# Substitutions in an antibody Fv against FliT

The target is the flagellar protein FliT from Methylobacter.

Target sequence: MSAIAELLQQLDNFADLIGVAIESGDWDGLNDLLVNRQEVLLTLSTLALSDQERELAVRTMASIQSTDRQFLVIVQSQKETLQKQVASLAHDRKAVQAYQSE

Starting Fv: VH: EVKLLESGGGLVKPGGSLKLSCTASGIILSDNAISWVRQIPEKRLEWVASISTSGLTTYPDSVAGRFTISRDNVRNILYLQMSSLRSEDTALYYCARIGALSYWGQGTLVTVSS VL: DIVMTQAAFSNPVTLGTSASISCRSTKSVVDSFGFTYLYWYLQKPGQSPQLLIYQASSRASGVPNRFSSSGSGTDFTLRISRVEAEDVGVYYCAQNLQFPITFGGGTKLEIK

The two are predicted to dock like this:
């Protein structure tokens, strides 16, 4: 497998694992994945690429940008869900505390 | 909810051609690396094609030059064009996202028999 | 090509006991970052394969913690503690480090 093919495969794997980390709420794992993905992107930027390889790299980067925008939408939705759950738990705790103080 | 649904299977003679389709909902095919995987009845799974998010296509030697994976990003449909079919191509064909985010269709049966 | 090898049958097990399923690859499935591109699937009778384990040891969403996987580089073991009737099926390992993507031949889990 060529050096660029390996790097492109690694980028696809990072997109896969980032999606899982977001769905499972693994924010520490997500941060580690983003750091490592950046390292692969920097490595890719240093390679001498043929015209065909450059075209593949550009399309891959555009896909990463598209996927990242979708991940941001998902993260925002999960944040809103968590905010509702926290508000509900605060309400339930207040009701229990009122009962216990009587 | 992600759903993948294969269609287009059937009976075909050796040397013939067939085009499989996979319709997708809940997932954008252009943002995901998607594959075709076949299962020889009651036996092993064999990967036969992938298309990456960048549009790069890959095939194993067993089908290279005979199968072509493609997608219609507007309709969100994945295709597998099969030609020069052989009896060993008889299998249940799945449309699948392989990896940690895993989605599989139910499969479409292709039978290559004289 | 990376060849994935599994035995076709597990040793039969009694419900509630543990089972182990082995998978070997002809080359390491670990990349330069230490990620292990080893996946386990279960195919229950009449169903499509479903993901159990990704990255060699991480359980997929909804997979009970009685499923675990261990191993290194080329040798991997899926362990099922307290086997249940619903665990019956064929277990496949797969690698996605490099093309071609390859699957093991599958191991059928049998209950006594």

All structures and binding outcomes here are computed predictions, and none comes from an experiment.

## Design 1: H:A100Y/L:Y39L

In CDR-H3, H:Ala100 makes a backbone hydrogen bond to target Asp16, while L:Tyr39 in CDR-L1 has no steady target contact. (H: and L: mark the heavy and light chains, each numbered sequentially; unprefixed residues are the target's.) Does H:A100Y/L:Y39L leave predicted affinity intact?

Prediction: No, it drops sharply, and the start remains the running best. H:Tyr100 lies against Asp16, Gly19 and Val20 and hydrogen-bonds to Glu23, but the backbone bonds from H:100 and H:101 to Asp16 disappear. The ring may displace the loop, though the light-chain substitution could also be responsible.

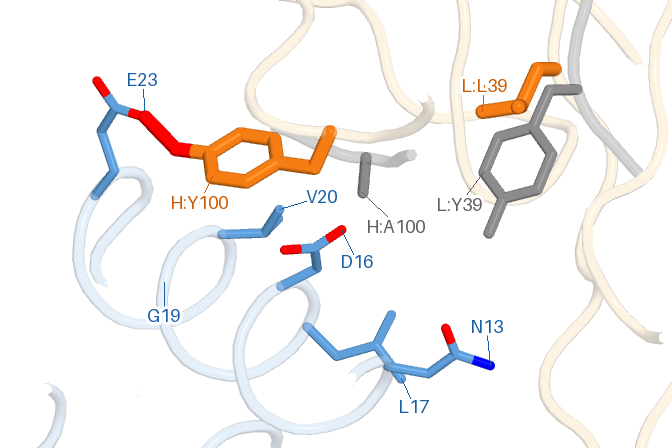
H:A100Y/L:Y39L near Asp16, Val20 and Glu23, with old side chains gray, new ones orange and target residues blue. Dashes in these pictures mark polar contacts in a single prediction; the text follows the consensus of the predictions, so the two can differ.

## Design 2: H:T53Y/H:A100N

H:Thr53 in CDR-H2 grazes Asp12 and Ser63, and H:Ala100 bonds to Asp16. Is the H:T53Y/H:A100N variant expected to bind worse?

Prediction: Yes, worse. H:Tyr53 hydrogen-bonds to Asp16 and H:Asn100 to Asn13, but the backbone bonds from H:Ser54 to Arg59 and H:Leu101 to Asp16 are lost. Either larger side chain may unsettle its neighbors.

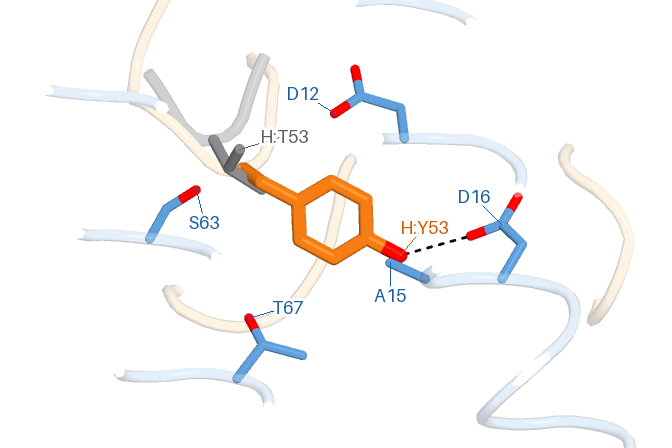
H:T53Y with target Asp12, Ala15, Asp16 and Ser63.

## Design 3: L:D31N/L:F33M

In CDR-L1, L:Asp31 brushes Gln10, and L:Phe33 rests on Asn36, Glu39 and Val40. Is L:D31N/L:F33M better, worse or a tie?

Prediction: A tie, so neither substitution is kept. L:Asn31 still only brushes Gln10, and L:Met33 meets Phe14, Asn36 and Val40. A flexible hydrophobic side chain can apparently stand in for the ring.

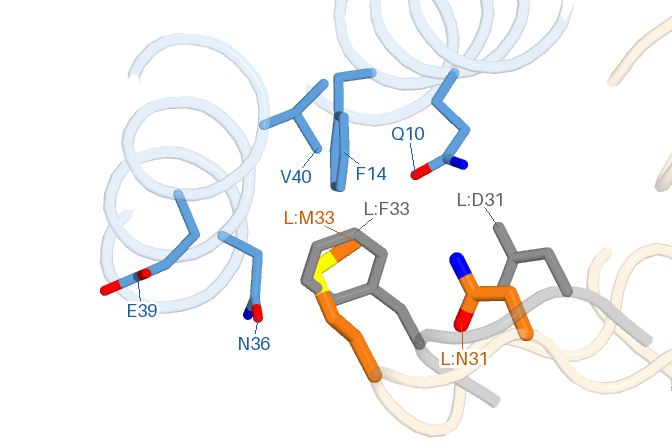
L:D31N/L:F33M with target Gln10, Phe14, Asn36 and Val40.

## Design 4: L:D31K

L:D31K alone reverses the charge of L:Asp31, which lies just within reach of Gln10. Would the modelled binder be stronger or weaker?

Prediction: Weaker. Contact with Gln10 stays marginal and does not explain the decline.

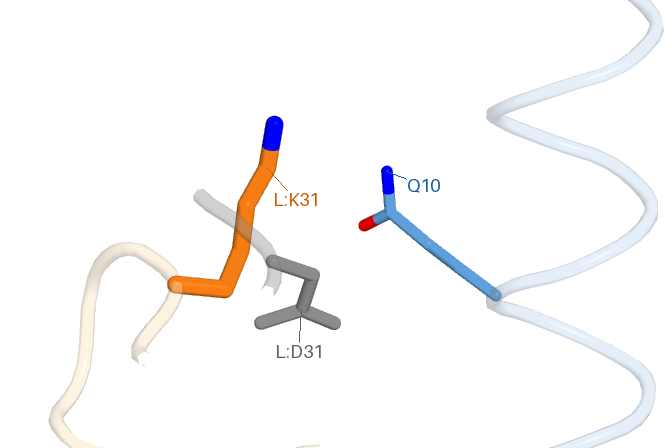
L:D31K beside target Gln10.

## Design 5: L:D31H

Histidine now replaces the same aspartate near Gln10. Is L:D31H tolerated without loss of predicted affinity?

Prediction: Yes, with affinity about unchanged. L:His31 hydrogen-bonds to Gln10, while L:Phe33 loses contact with Glu39. Since histidine and asparagine are both accepted, lysine's length or positive charge is a likelier problem than removal of the acid.

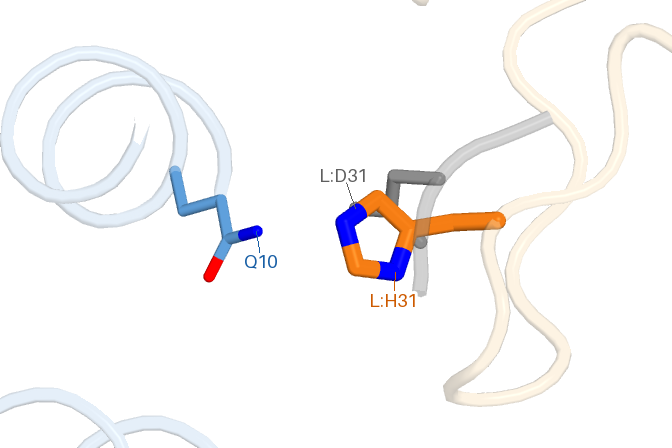
L:D31H beside target Gln10.

## Design 6: H:Y103N

H:Tyr103, at the end of CDR-H3, only skims Glu23. Does H:Y103N preserve computed affinity?

Prediction: Yes, it is essentially intact. H:Asn103 has no lasting target contact, which suggests the ring adds little to the interface.

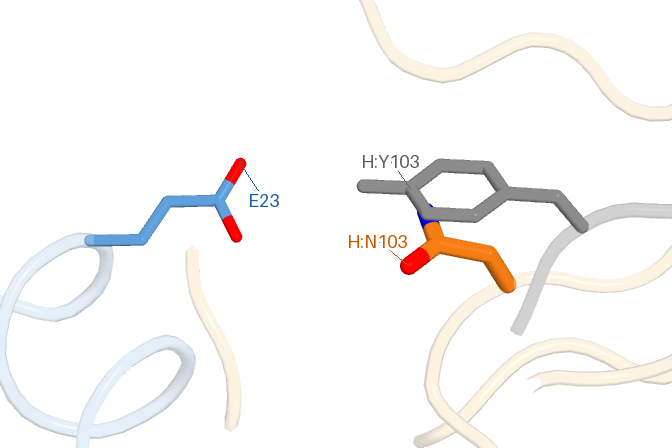
H:Y103N with target Glu23.

## Design 7: H:G99S

H:Gly99 in CDR-H3 makes glancing contact with Asp16. Is the H:G99S variant predicted to bind worse?

Prediction: Yes, worse. H:Ser99 gains a hydrogen bond to Asp16 and H:Ala100 reaches Leu17, so the contacts do not account for the loss. The loop may need glycine's backbone freedom.

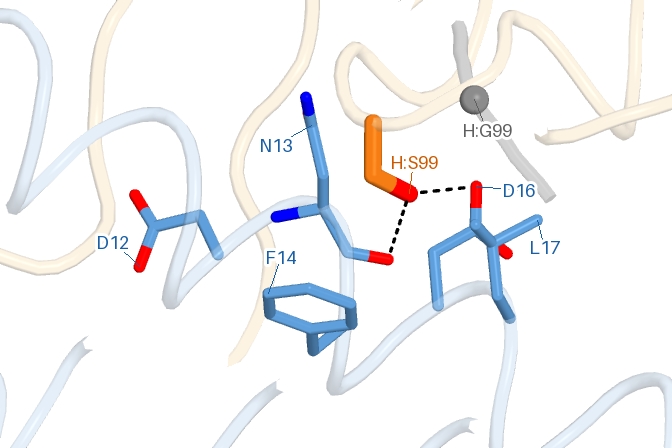
H:G99S near target Asn13, Asp16 and Leu17, with the old binder laid onto the new pose.

## Design 8: L:N96S

L:Asn96 in CDR-L3 holds Gln9 through backbone and side-chain hydrogen bonds. Which describes L:N96S: better, worse or tie?

Prediction: Tie, so the start is still the running best. L:Ser96 only grazes Gln9 and Asn13, and H:Ser54 loses its bond to Arg59. These bonds seem dispensable, perhaps because water can satisfy the same groups.

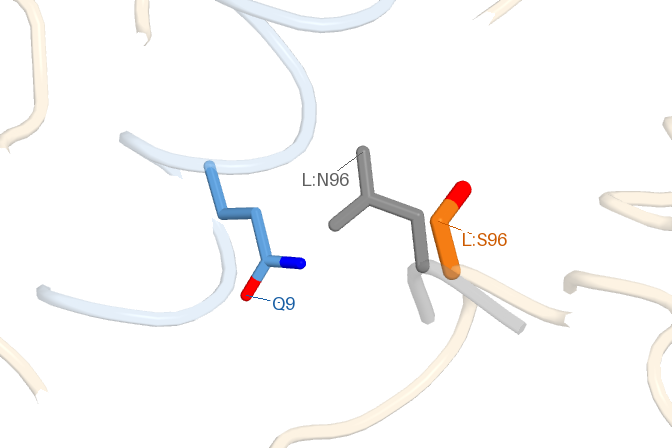
L:N96S beside target Gln9.

## Design 9: H:L29I/H:L101K

H:Leu29 in CDR-H1 has no stable target contact. H:Leu101 in CDR-H3 sits against Gly19 and Val20, its backbone bonded to Asp16. Would H:L29I/H:L101K give a stronger or weaker predicted binder?

Prediction: Stronger, and it becomes the running best. H:Lys101 keeps the Asp16 bond and Val20 contact and adds a salt bridge to Glu23. H:Ile29 stays off the target, while nearby H:Asp31 gains a bond to Ser63. Lysine plausibly fits because its hydrocarbon stem covers the valine while its tip reaches the acid, but neither substitution is tested alone.

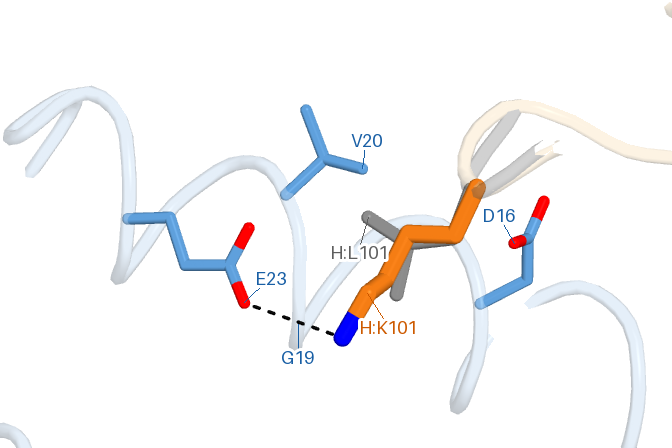
H:L101K with target Asp16, Gly19, Val20 and Glu23.

## Design 10: H:A33H

In the running best, H:Ala33 of CDR-H1 nestles against Asp12. Is H:A33H tolerated without loss of modelled affinity?

Prediction: No, much is lost. H:His33 hydrogen-bonds to Asp12, but H:Asp31 loses its contacts with Ser63, Ser66 and Thr67. The bulkier side chain probably pushes CDR-H1 away from that helix.

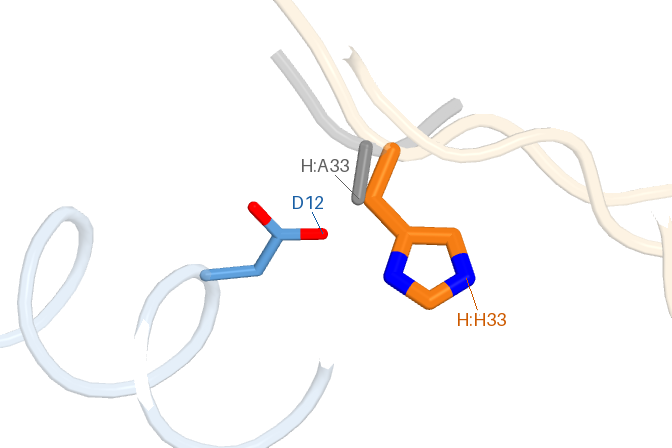
H:A33H beside target Asp12.

## Design 11: L:Y54A

The framework residue L:Tyr54 covers Leu17 and Val20. Does L:Y54A leave predicted affinity intact?

Prediction: No, it falls steeply. L:Ala54 makes no steady contact, and heavy-chain packing against Leu8, Asp12 and Thr67 also goes. The ring likely shields a hydrophobic patch and helps seat the whole Fv.

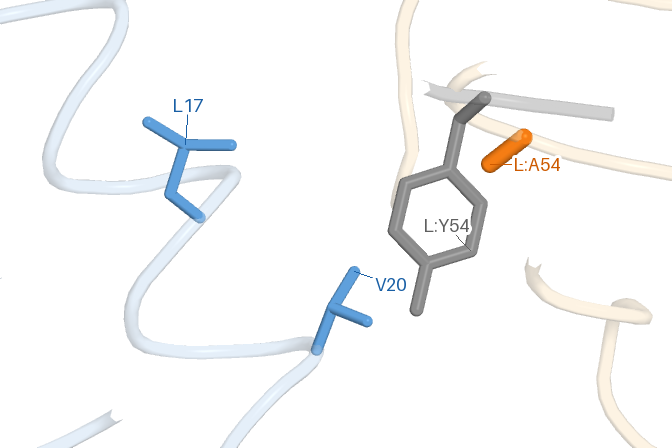
L:Y54A with target Leu17 and Val20.

## Design 12: H:S52Q

H:Ser52 in CDR-H2 scarcely reaches Asp12. Is the H:S52Q variant expected to bind worse?

Prediction: No, better, and the substitution joins the running best. H:Gln52 hydrogen-bonds to the backbone of Gln9. Its longer side chain apparently spans a gap that serine cannot.

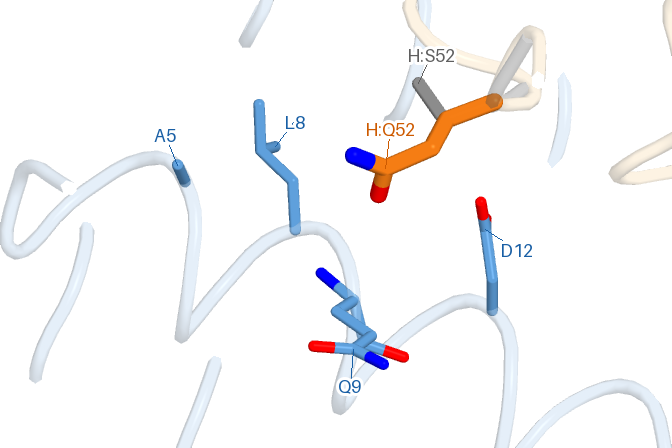
H:S52Q with target Ala5, Leu8, Gln9 and Asp12.

## Design 13: L:F33Y/L:Y54F

L:Phe33 now contacts Phe14, Asn36, Glu39 and Val40, and L:Tyr54 covers Leu17 and Val20. Does L:F33Y/L:Y54F count as better, worse or a tie?

Prediction: A tie, and it is not carried forward. Both rings keep their partners. Given the loss with alanine at L:54, the ring there appears to matter more than its hydroxyl.

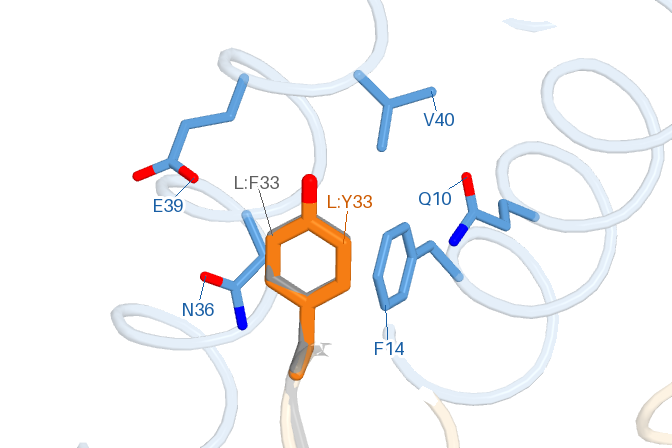
L:F33Y with target Phe14, Asn36, Glu39 and Val40.

## Design 14: H:Q52N

H:Q52N shortens by one methylene the side chain that bonds to the Gln9 backbone. Would the computed binder be stronger or weaker?

Prediction: Much weaker. H:Asn52 bonds to Asp12 instead. H:Thr53 gains a bond to Ser63, but H:Asp31 loses Ser63, Ser66 and Thr67. The amide is the same, so reach seems decisive, and the change of partner may shift the heavy-chain loops.

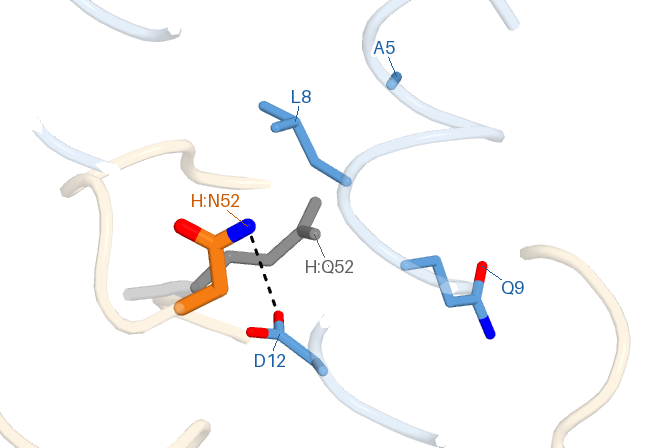
H:Q52N with target Ala5, Leu8, Gln9 and Asp12.

## Design 15: H:S54V

H:Ser54 in CDR-H2 lies against target Leu8 and Leu56. Is H:S54V tolerated without loss of expected affinity?

Prediction: No, affinity is lost. H:Val54 touches Leu8, Arg59 and Thr60 and makes a backbone bond to Arg59. However, H:Asp31 loses Ser63, H:Thr53 loses Asp12, and H:Leu56 loses target Leu56. The branched side chain may crowd the loop out of position.

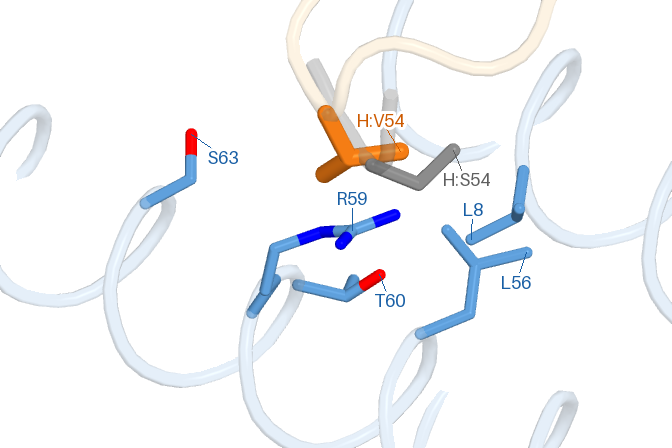
H:S54V with target Leu8, Leu56, Arg59 and Thr60.

## Design 16: H:D31Y/H:L56V

H:Asp31 hydrogen-bonds to Ser63, Ser66 and Gln70 and touches Thr67. H:Leu56 in CDR-H2 meets target Ala5 and Leu56. Does H:D31Y/H:L56V leave modelled affinity intact?

Prediction: Yes, it is about the same, and the running best stands. H:Tyr31 rests on Ser63 and Ser66 with a backbone bond to Ser63, and H:Val56 retains target Leu56. New bonds from CDR-H2 to Arg59 and Thr60 may offset the lost contacts.

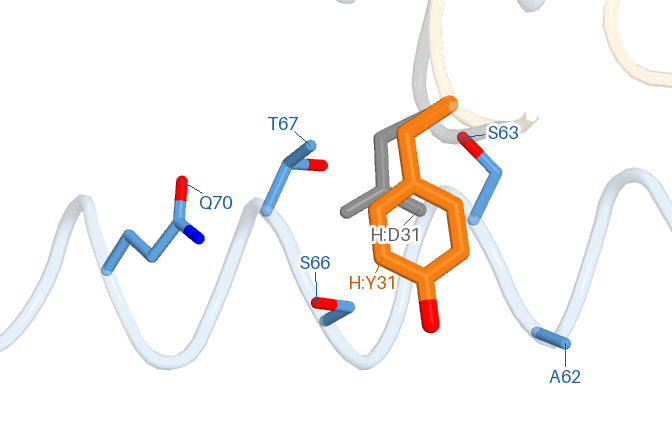
H:D31Y with target Ser63, Ser66, Thr67 and Gln70.

## Design 17: H:T58Y

H:Thr58 in CDR-H2 has only faint contact with Met1. Is the H:T58Y variant predicted to bind worse?

Prediction: No, better, and it becomes the running best. H:Tyr58 itself only brushes Ala5, so the benefit is probably indirect. H:Ser30 gains a backbone bond to Ser63, H:Thr53 bonds to Thr60, and H:Arg71 no longer sits close to the like-charged Arg59. These changes may outweigh some lost packing against Leu8 and Asp12.

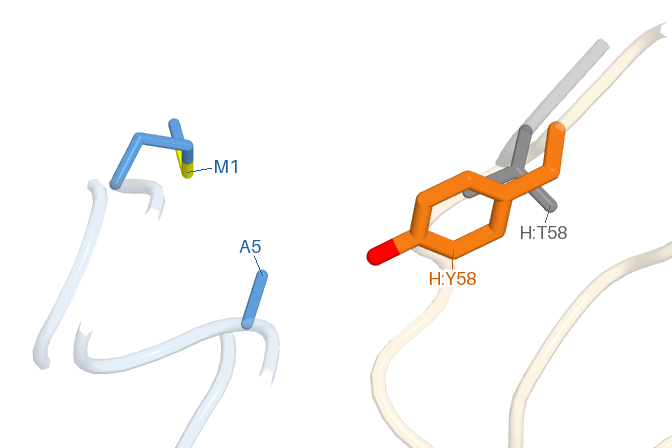
H:T58Y with target Met1 and Ala5.

## The overall best: H:L29I/H:S52Q/H:T58Y/H:L101K

Design 17 is predicted to bind far better than the start, with a confidently modelled interface and an unchanged light chain.

Final Fv: VH: EVKLLESGGGLVKPGGSLKLSCTASGIIISDNAISWVRQIPEKRLEWVASIQTSGLTYYPDSVAGRFTISRDNVRNILYLQMSSLRSEDTALYYCARIGAKSYWGQGTLVTVSS VL: DIVMTQAAFSNPVTLGTSASISCRSTKSVVDSFGFTYLYWYLQKPGQSPQLLIYQASSRASGVPNRFSSSGSGTDFTLRISRVEAEDVGVYYCAQNLQFPITFGGGTKLEIK

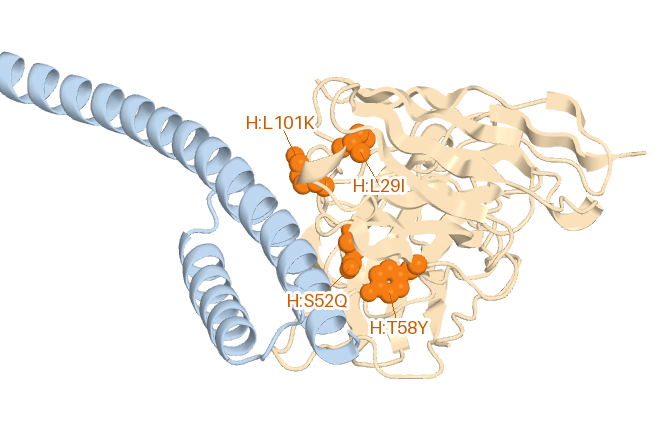
The final complex, with the target pale blue, the binder pale orange and side chains that differ from the start as orange spheres.

## What does this target want from a binder?

The predictions favor a CDR-H3 that holds Asp16 through a salt bridge from H:Arg97 and backbone bonds from H:100 and H:101. They favor glycine at H:99 and probably alanine at H:100. Lysine at H:101 reaches Glu23, though its gain is seen only together with H:Ile29.

On the light chain, they favor hydrophobic cover: an aromatic ring at L:54 over Val20, a ring or methionine at L:33 against Phe14 and Val40, and the unvaried L:Phe35 on Phe14, Leu17 and Leu33. In CDR-H2, they favor glutamine at H:52, long enough to reach Gln9, along with serine at H:54 and tyrosine at H:58. CDR-H1 fares best when it stays against Ser63 and Ser66.

The predictions disfavor histidine at H:33, asparagine at H:52, valine at H:54, serine at H:99, lysine at L:31 and removal of the L:54 ring. Several of these add a hydrogen bond and still fare worse, so a new contact has to be weighed against what it displaces.